The site on this target, a methylated-DNA--protein-cysteine methyltransferase from Fulvivirga, poses a problem of mixed chemistry. Lysine and arginine side chains sit among hydroxyls, backbone polar groups and hydrophobic patches on a surface of helices and loops, and a binder has to cover it all with compatible groups. The structures here are predicted, and each verdict on binding is computed from them, with nothing measured.

Target sequence: MKKLFQSPVGPLCIEANEESLLSITFNPSDIDPSESKKSNVIDHCIAELDQYFKGTLKTFTVPLLLNGTAFQNKVWSELTKIPYGKTISYSELALRLGDVKCIRAAGTANGKNKLPIIIPCHRVIGKDGQLVGFAGGLDKKEWLLKHEGIIKGAQMKIFG

Starting binder, a 68-residue helical minibinder: QDYMEEYIIDLLEEIYELIEQIPDPEEREKFFDKFDEVAKKPDEKDLIKFAEELLEAIKKTVEKESSQ

Predicted structure:
């Protein structure tokens, strides 16, 4: 089941099965919303996304299905522990997974997050505050971080 | 304190972040392959030596691209 949701970071394709959210995709190219099927999971996701974008929701409760490799699921599970308005570095993420030497693998899994926004891959940033990657592009990562009060202002584009 | 461990952590993160900023995906993957080889080294002195060499090579690449 798939549905299009218009958001401040552009259109999102929300996909779920009967029990769990499966994916969120930025700027979807091929969606036919005319044949909408009712989904309690998708409706739950949209209600929470609406509250998140309004600034009234800080913790998502919609059920999720982590359908990656064992390592990807570990990374995505650790991402869910990063609170709203807080960030960690890539080395901190790797250390939570057991070893800084996995930092490249952890960063790759972070970037392949199938449930962005809800699983907060945008909350992993460089040690000096650098925005290093995001599935929807760095402009959307910046927007989400500003929305959560982590970084200030639209002036980031002016200064670099 | 274990200064070598802290240095290794900082060094590997700096290398990771610089590689991610390389715009050419083919070049970025080449440096990540080298990074993976360095990170597997069991001896900390070897790891530091090759990591520092890799960092210098990446900095030269980043400086060359930013000047163009």
């Amino acid at each position: 089941m798939k549905k299009l949701f218009q958001s401040p970071v552009g259109p999102l394709c929300i996909e779920a099965n009967e029990e769990s959210l499966l994916s969120i995709t930025f700027n979807p190219s091929d969606i036919d919303p005319s044949e909408s099927k009712k989904s309690n999971v998708i409706d739950h996701c949209i209600a929470e996304l609406d509250q998140y974008f309004k600034g009234t929701l800080k913790t998502f409760t919609v059920p999720l299905l982590l359908n990656g490799t064992a390592f990807q699921n570990k990374v995505w599970s650790e991402l869910t522990k990063i609170p709203y308005g807080k960030t960690i570095s890539y080395s901190e993420l790797a250390l939570r997974l057991g070893d800084v030497k996995c930092i490249r693998a952890a960063g790759t899994a972070n970037g392949k997050n199938k449930l962005p926004i809800i699983i907060p891959c945008h909350r992993v940033i460089g040690k000096d505050g650098q925005l290093v990657g995001f599935a929807g592009g760095l402009d959307k990562k910046e927007w989400l971080l500003k929305h959560e009060g982590i970084i200030k202002g639209a002036q980031m584009k002016i200064f670099g | 304190q274990d200064y070598m461990e802290e240095y290794i952590i900082d060094l590997l993160e700096e290398i990771y972040e610089l590689i991610e900023q390389i715009p050419d995906p083919e070049e970025r993957e080449k440096f990540f392959d080298k990074f993976d080889e360095v990170a597997k080294k069991p001896d900390e002195k070897d790891l530091i030596k090759f990591a520092e060499e890799l960092l210098e090579a990446i900095k030269k690449t980043v400086e060359k691209e930013s000047s163009q």

Each mutant is made from the baseline, meaning the best design so far, and compared with it. All mutations are in the binder.

## Mutant 1: D10→Q

D10, on helix 1, forms a salt bridge with target K127. With this mutation, binding is expected to stay about level, so the baseline stands. Glutamine makes no steady contact with the target. The bridge seems dispensable, as is common for ion pairs that compete with water.

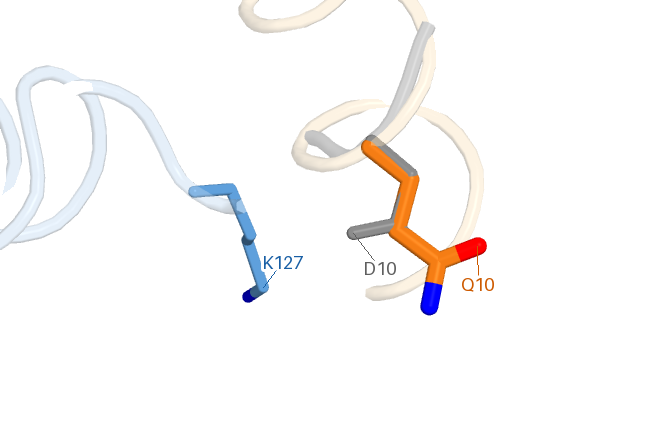
D10→Q beside target K127, with the old side chain in gray, the new one in orange and target residues in blue. The close-ups each come from a single predicted structure, whose polar contacts are dashed; the text follows the consensus of the predictions, so the two can differ.

## Mutant 2: L12→A

L12, also on helix 1, rests against target K101. Per the model, binding drops sharply, and the mutation is discarded. The complex no longer has a reliable predicted arrangement, so there are no new contacts to read. Alanine probably removes hydrophobic bulk needed to meet the target or support the binder's own helices.

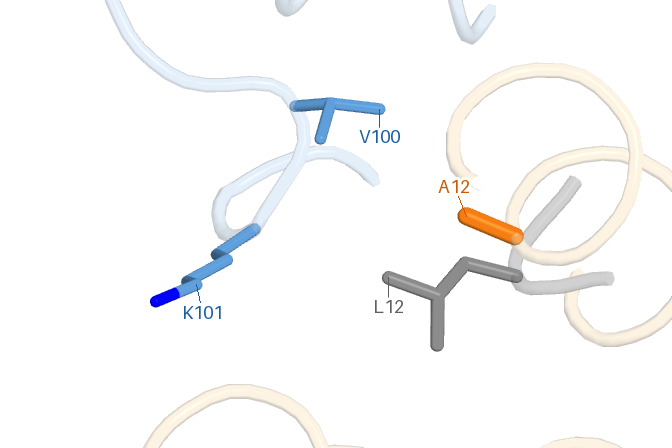
L12→A with target V100 and K101.

## Mutant 3: E17→L

E17, on helix 1, lies against target G126 and hydrogen-bonds to the backbone of K127. According to the prediction, leucine makes the binder much better at holding the target, and this becomes the baseline.

L17 nestles among target Y90, G126, Q130 and V132. The bond to K127 goes, as does one from binder E13 to the target's Y90 backbone. A carboxylate is costly to strip of water in such a partly nonpolar spot, so removing it may matter more than the new packing.

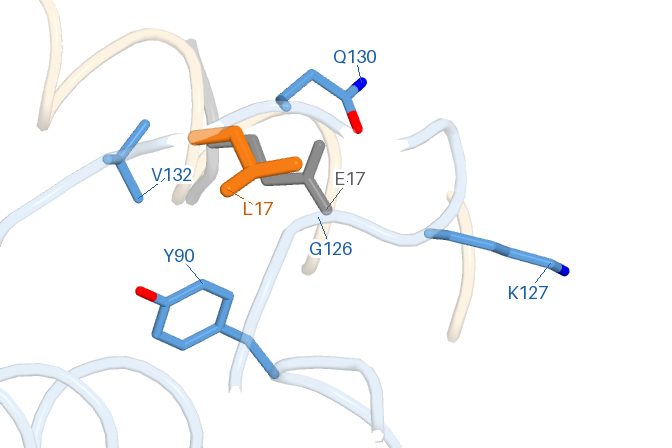
E17→L with target Y90, G126, K127, Q130 and V132.

## Mutant 4: E37→A/A39→L

Both positions are on helix 2, where E37 has no steady target contact and A39 only grazes target K101. Of the baseline and the mutant, the mutant is the better predicted binder, and both mutations carry forward.

A37 stays clear of the target, while L39 packs against K101, whose methylene groups can suit a leucine. Binder L12 also gains contact with target V100, E13 a hydrogen bond to target S89, and Q21 contact with target F159. L39 is the more obvious explanation, but neither mutation is tested alone.

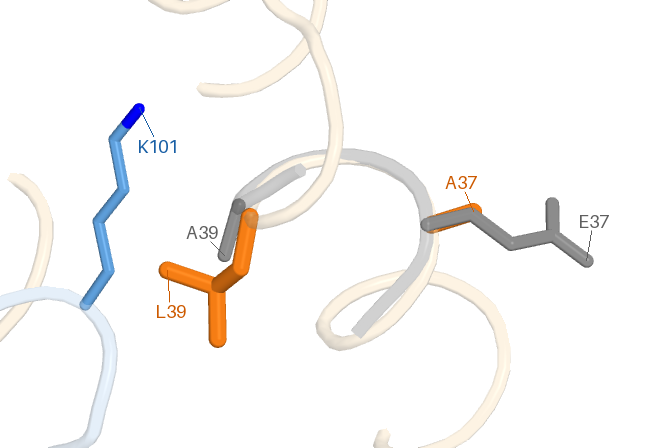
E37→A/A39→L with target K101.

## Mutant 5: E14→D/Q21→L

On helix 1, E14 has no lasting target contact and Q21 leans on target F159. With this pair, binding is expected to decrease, so neither is kept.

D14 forms a salt bridge with target K127, and L21 touches target V132 and F159. Other contacts appear too, but binder I9 loses target L95 and binder L47 loses target K101. Those losses, or aspartate's weaker helix preference, could outweigh the gains, though the two mutations cannot be separated.

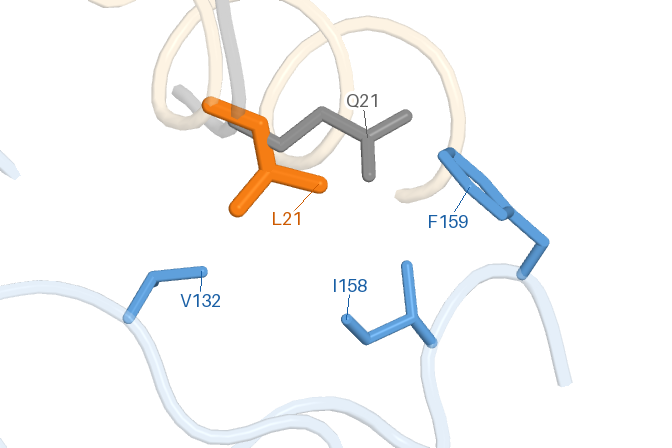
Q21→L with target V132, I158 and F159.

## Mutant 6: E13→D/K40→Q

E13, on helix 1, hydrogen-bonds to target S89 and S91 and to the backbones of S91 and K127, and packs against S91, I103 and K127. K40, on helix 2, has no steady contact. Modelled binding falls a long way, and the baseline stays.

D13 still bonds to target S91 and picks up the Y90 backbone, but loses S89, I103 and K127. Q40 does not engage the target. The shorter acid probably cannot span the site, although K40→Q may share the cost.

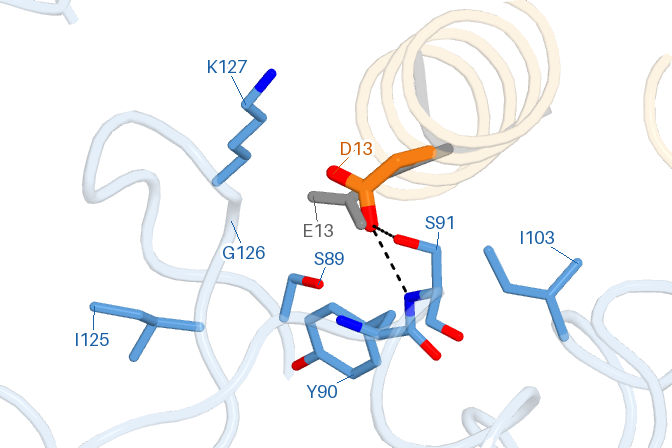
E13→D with target S89, Y90, S91, I103 and K127.

## Mutant 7: E14→D/L18→D

Neither of these helix 1 residues touches the target consistently. The prediction has the mutant holding the target less well, so it is set aside.

The aspartates make no steady contacts either. Elsewhere, the binder adds packing on target R104 and K101 through D36 and P42, while I9, Q21 and L47 lose target L95, F159 and K101, respectively. The effect looks indirect, perhaps through a less stable helix 1.

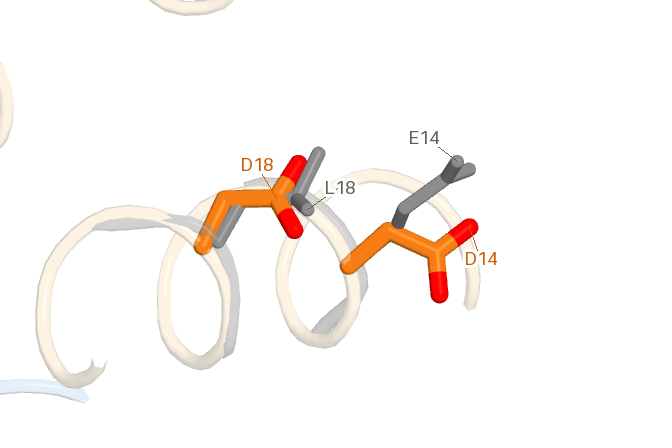
E14→D/L18→D, with no target residue close enough to draw.

## Mutant 8: L17→T

L17 sits among target Y90, G126, Q130 and V132. Neither the baseline nor the mutant comes out as the clearly better predicted binder, and leucine stays.

Threonine only brushes those same residues. That such light contact suffices suggests the earlier gain at position 17 owes more to removing glutamate than to leucine's particular fit.

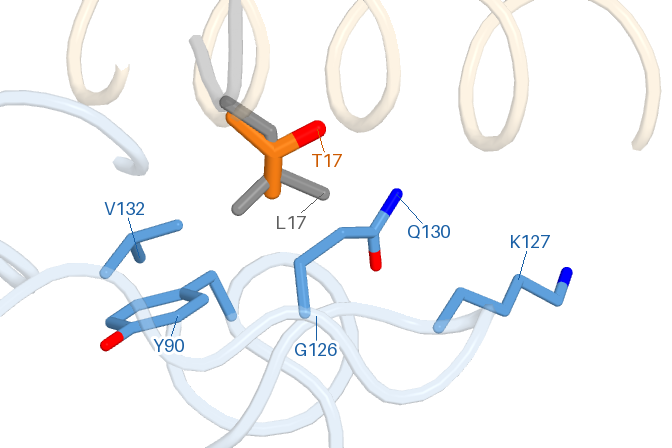
L17→T with target Y90, G126, K127, Q130 and V132.

## Mutant 9: I9→L

I9, on helix 1, packs against target L95 and V100. With its isomer in place, binding is expected to weaken, and I9 is retained.

L9 keeps both partners and adds target S91, and binder E6 gains a salt bridge with target K127. However, binder E13 and Y16 both lose target I103. Moving the side-chain branch may shift how helix 1 sits, at the expense of its central packing.

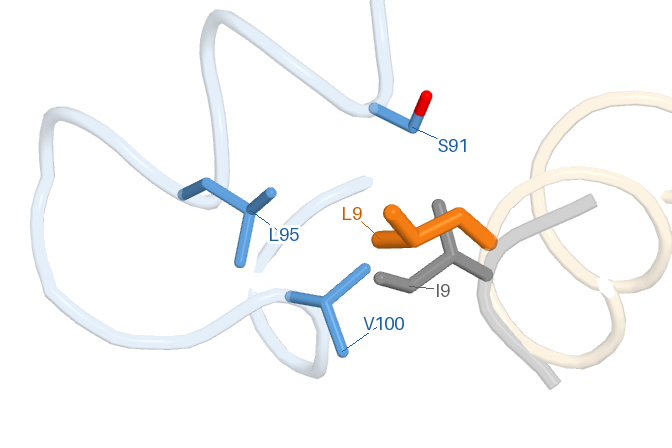
I9→L with target S91, L95 and V100.

## Mutant 10: L12→I

In the current baseline, L12 contacts target V100. Per the model, binding moves neither up nor down to any real degree, so the baseline is unchanged.

I12 still meets V100. The backbone of binder L39 gains a hydrogen bond to target K101, while some packing on target K101, R104 and G107 is lost. Taken with the alanine result, this suggests position 12 needs hydrophobic bulk but tolerates either shape.

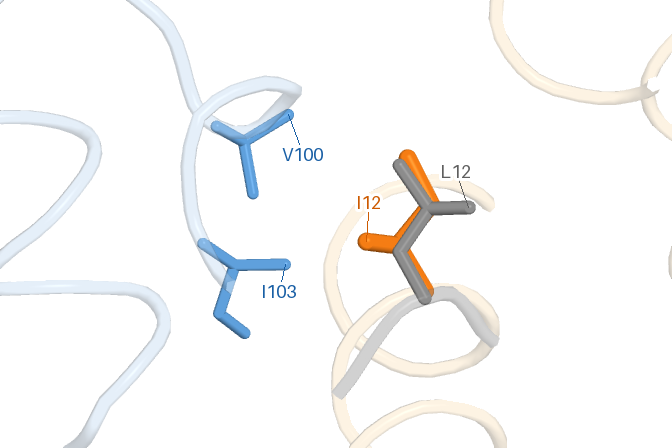
L12→I with target V100 and I103.

## Mutant 11: E13→Y

E13 ties together target S89, S91 and the K127 backbone while lying against I103. Tyrosine is predicted to make the binder far worse at holding the target, and it is not kept.

The model finds no trustworthy placement for this mutant. A bulky, neutral ring likely cannot fit where the carboxylate sits or reproduce its hydrogen bonds.

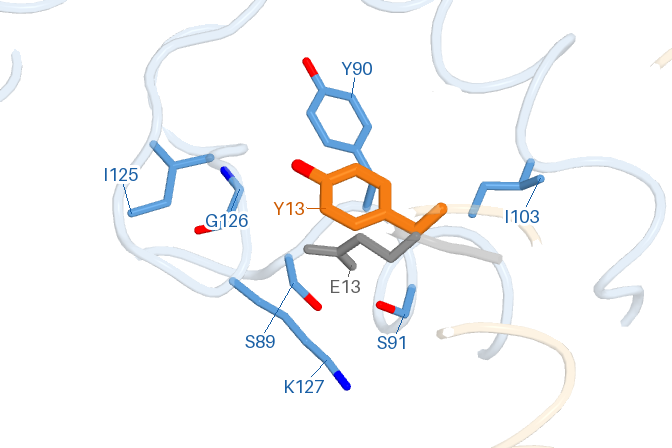
E13→Y with target S89, Y90, S91, I103 and K127.

## Mutant 12: E13→Q/E20→Y

This pair changes E13, with its bonds to target S89, S91 and K127, and E20, which touches target V132 from further along helix 1. Of the two designs, the baseline is the better predicted binder, and it remains.

Q13 keeps target S91 and I103 and bonds to the Y90 backbone, but loses S89 and K127. Y20 keeps target V132 and adds F159. An amide has glutamate's reach without its charge and may serve this site less well, but Y20 could also be responsible.

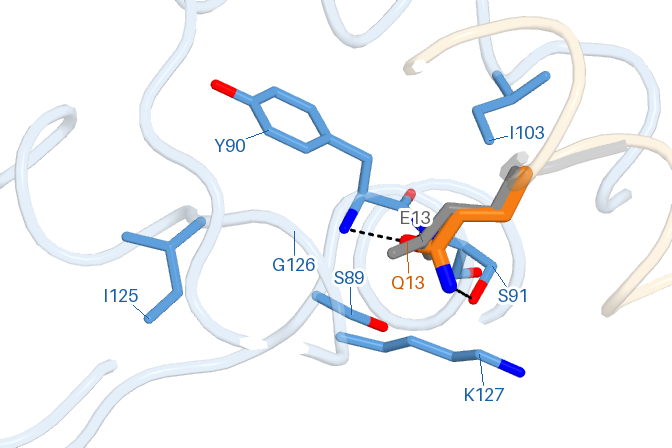
E13→Q with target S89, Y90, S91, I103 and K127.

## Mutant 13: E13→D

Here E13, the partner of target S89, S91, I103 and K127, is shortened on its own. Binding is expected to decrease, so glutamate stays.

D13 holds only target S91, and binder L17 loses target Q130. Since the charge is unchanged, reach seems to matter. The predicted drop is smaller than in mutant 6, implying that K40→Q adds a penalty in that combination, which the contacts do not explain.

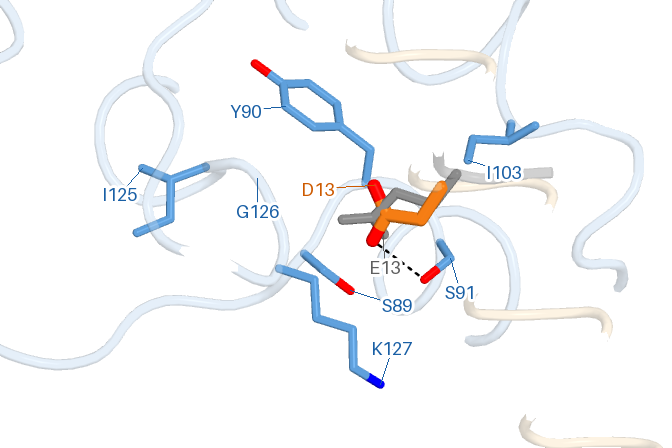
E13→D alone, with target S89, Y90, S91, I103 and K127.

## Mutant 14: L18→D

L18 has no steady contact with the target. Modelled binding moves downward with aspartate, and the mutation is dropped.

D18 makes no contact either, but binder E13 loses its packing on target K127, and binder P42 replaces L47 against target K101. This mutation alone could therefore account for the direction of mutant 7. Aspartate may weaken the helix or its packing within the binder.

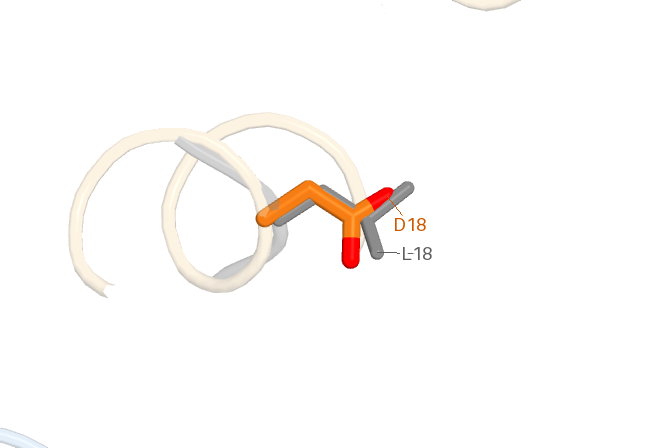
L18→D, with no target residue near enough to show.

## Mutant 15: I9→L/F35→L

I9 touches target L95 and V100, while F35, on helix 2, packs against target I103 and R104. According to the prediction, this mutant holds the target much less well, and the baseline stands.

L9 touches target S91 and V100 but loses L95. L35 loses target I103 and scarcely reaches R104. The predicted loss exceeds that of I9→L alone, so F35→L appears to add damage, plausibly because leucine cannot fill the ring's space.

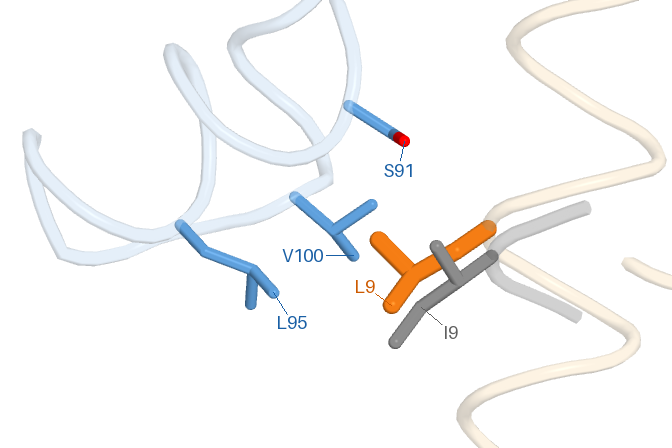
I9→L with target S91, L95 and V100.

## Mutant 16: F50→L

F50, on helix 3, has no steady target contact. The prediction favors neither the baseline nor the mutant, so F50 is kept. Leucine also stays off the target, and a smaller hydrophobic side chain apparently does well enough this far from the interface.

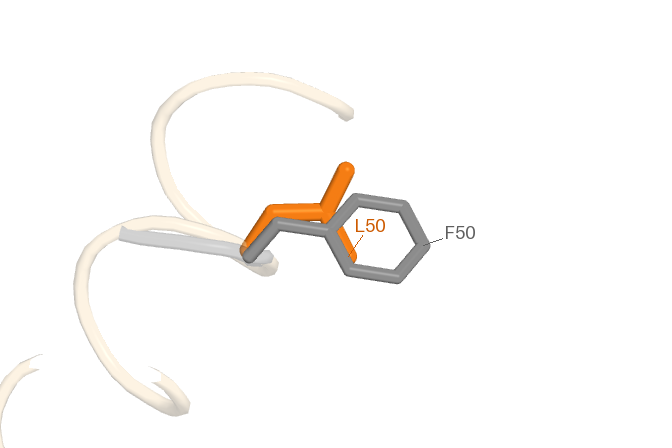
F50→L, with no target residue within drawing range.

## Mutant 17: F35→Y

This adds a hydroxyl to F35, the ring against target I103 and R104. Binding is expected to decline, and phenylalanine stays.

Y35 keeps target R104 but loses I103. Binder L12 also loses target V100, and E13 loses its packing on target I103 and K127. The hydroxyl may be too bulky or polar here. Both replacements at position 35 give up I103, which points to a close fit for phenylalanine.

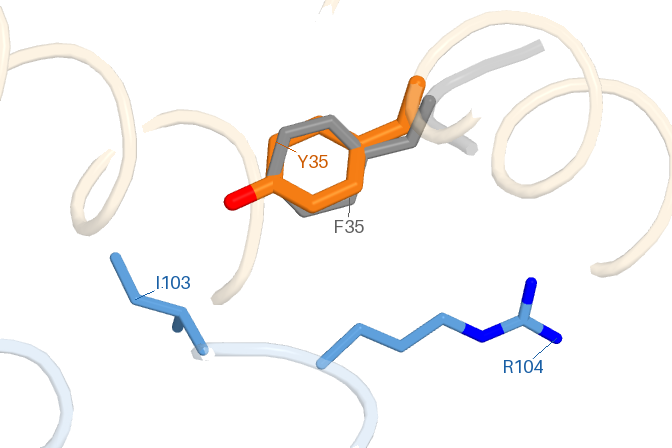
F35→Y with target I103 and R104.

## Mutant 18: Y16→V

Y16, on helix 1, spreads across target Y90, I103, R104 and G107. Per the model, binding falls steeply with valine, which is discarded.

V16 touches only target R104. Nearby, binder E13 loses its bond to target S89, and L17 loses target G126. A small branched side chain probably leaves a gap where the ring lay, disturbing its neighbors as well.

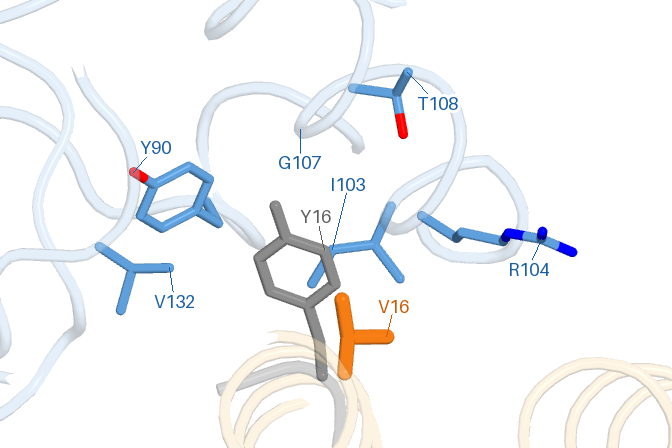
Y16→V with target Y90, I103, R104 and G107.

## Mutant 19: Y16→N

The same ring, covering target Y90, I103, R104 and G107, is exchanged for a small amide. The prediction makes this mutant far worse at holding the target, so Y16 remains.

N16 touches only target I103, and binder L17 loses target Q130. With small polar and small nonpolar replacements both faring badly, the ring's broad surface is probably what counts.

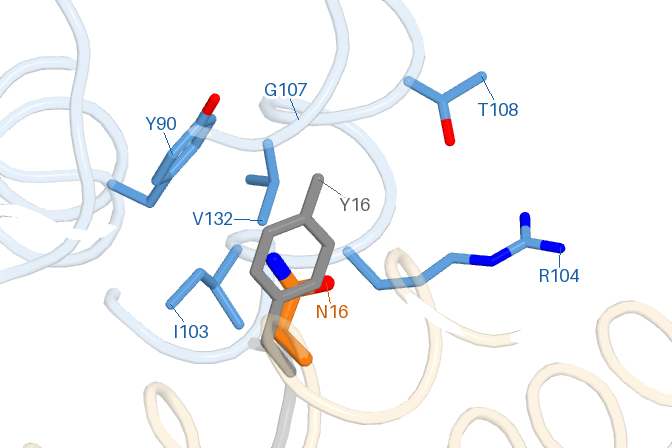
Y16→N with target Y90, I103, R104 and G107.

## The resulting design

The best design is mutant 4, which carries E17→L/E37→A/A39→L. It is predicted to bind far better than the starting binder, and its interface is modelled with confidence.

Final sequence: QDYMEEYIIDLLEEIYLLIEQIPDPEEREKFFDKFDAVLKKPDEKDLIKFAEELLEAIKKTVEKESSQ

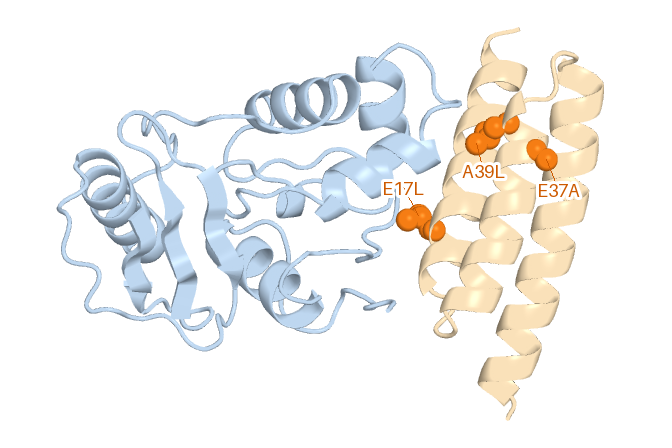
The final complex, with the target in pale blue, the binder in pale orange and side chains that differ from the start as orange spheres.

## What this target wants

The predictions favor an interface led by binder helix 1. Position 13 does best as glutamate, with the length and charge to link target S89, S91 and the K127 backbone. Position 16 needs a broad side chain such as tyrosine over target Y90, I103, R104 and G107. Position 17 prefers an uncharged residue beside target Y90 and V132, with leucine and threonine about equal. Near target V100, the model favors isoleucine at position 9 and either leucine or isoleucine at 12.

On helix 2, the predictions favor phenylalanine at 35 against target I103 and R104. Leucine at 39 against target K101 is also favored, though it is only tested together with A37.

The changes to avoid, by these predictions, are shrinking positions 12 or 16, shortening or enlarging E13, replacing F35 with leucine or tyrosine, and putting glutamate at 17 or aspartate at 18, even though 18 makes no steady target contact. Salt bridges to target K127 look like a low priority, since removing one changes little and the mutants that add one are predicted to bind less well.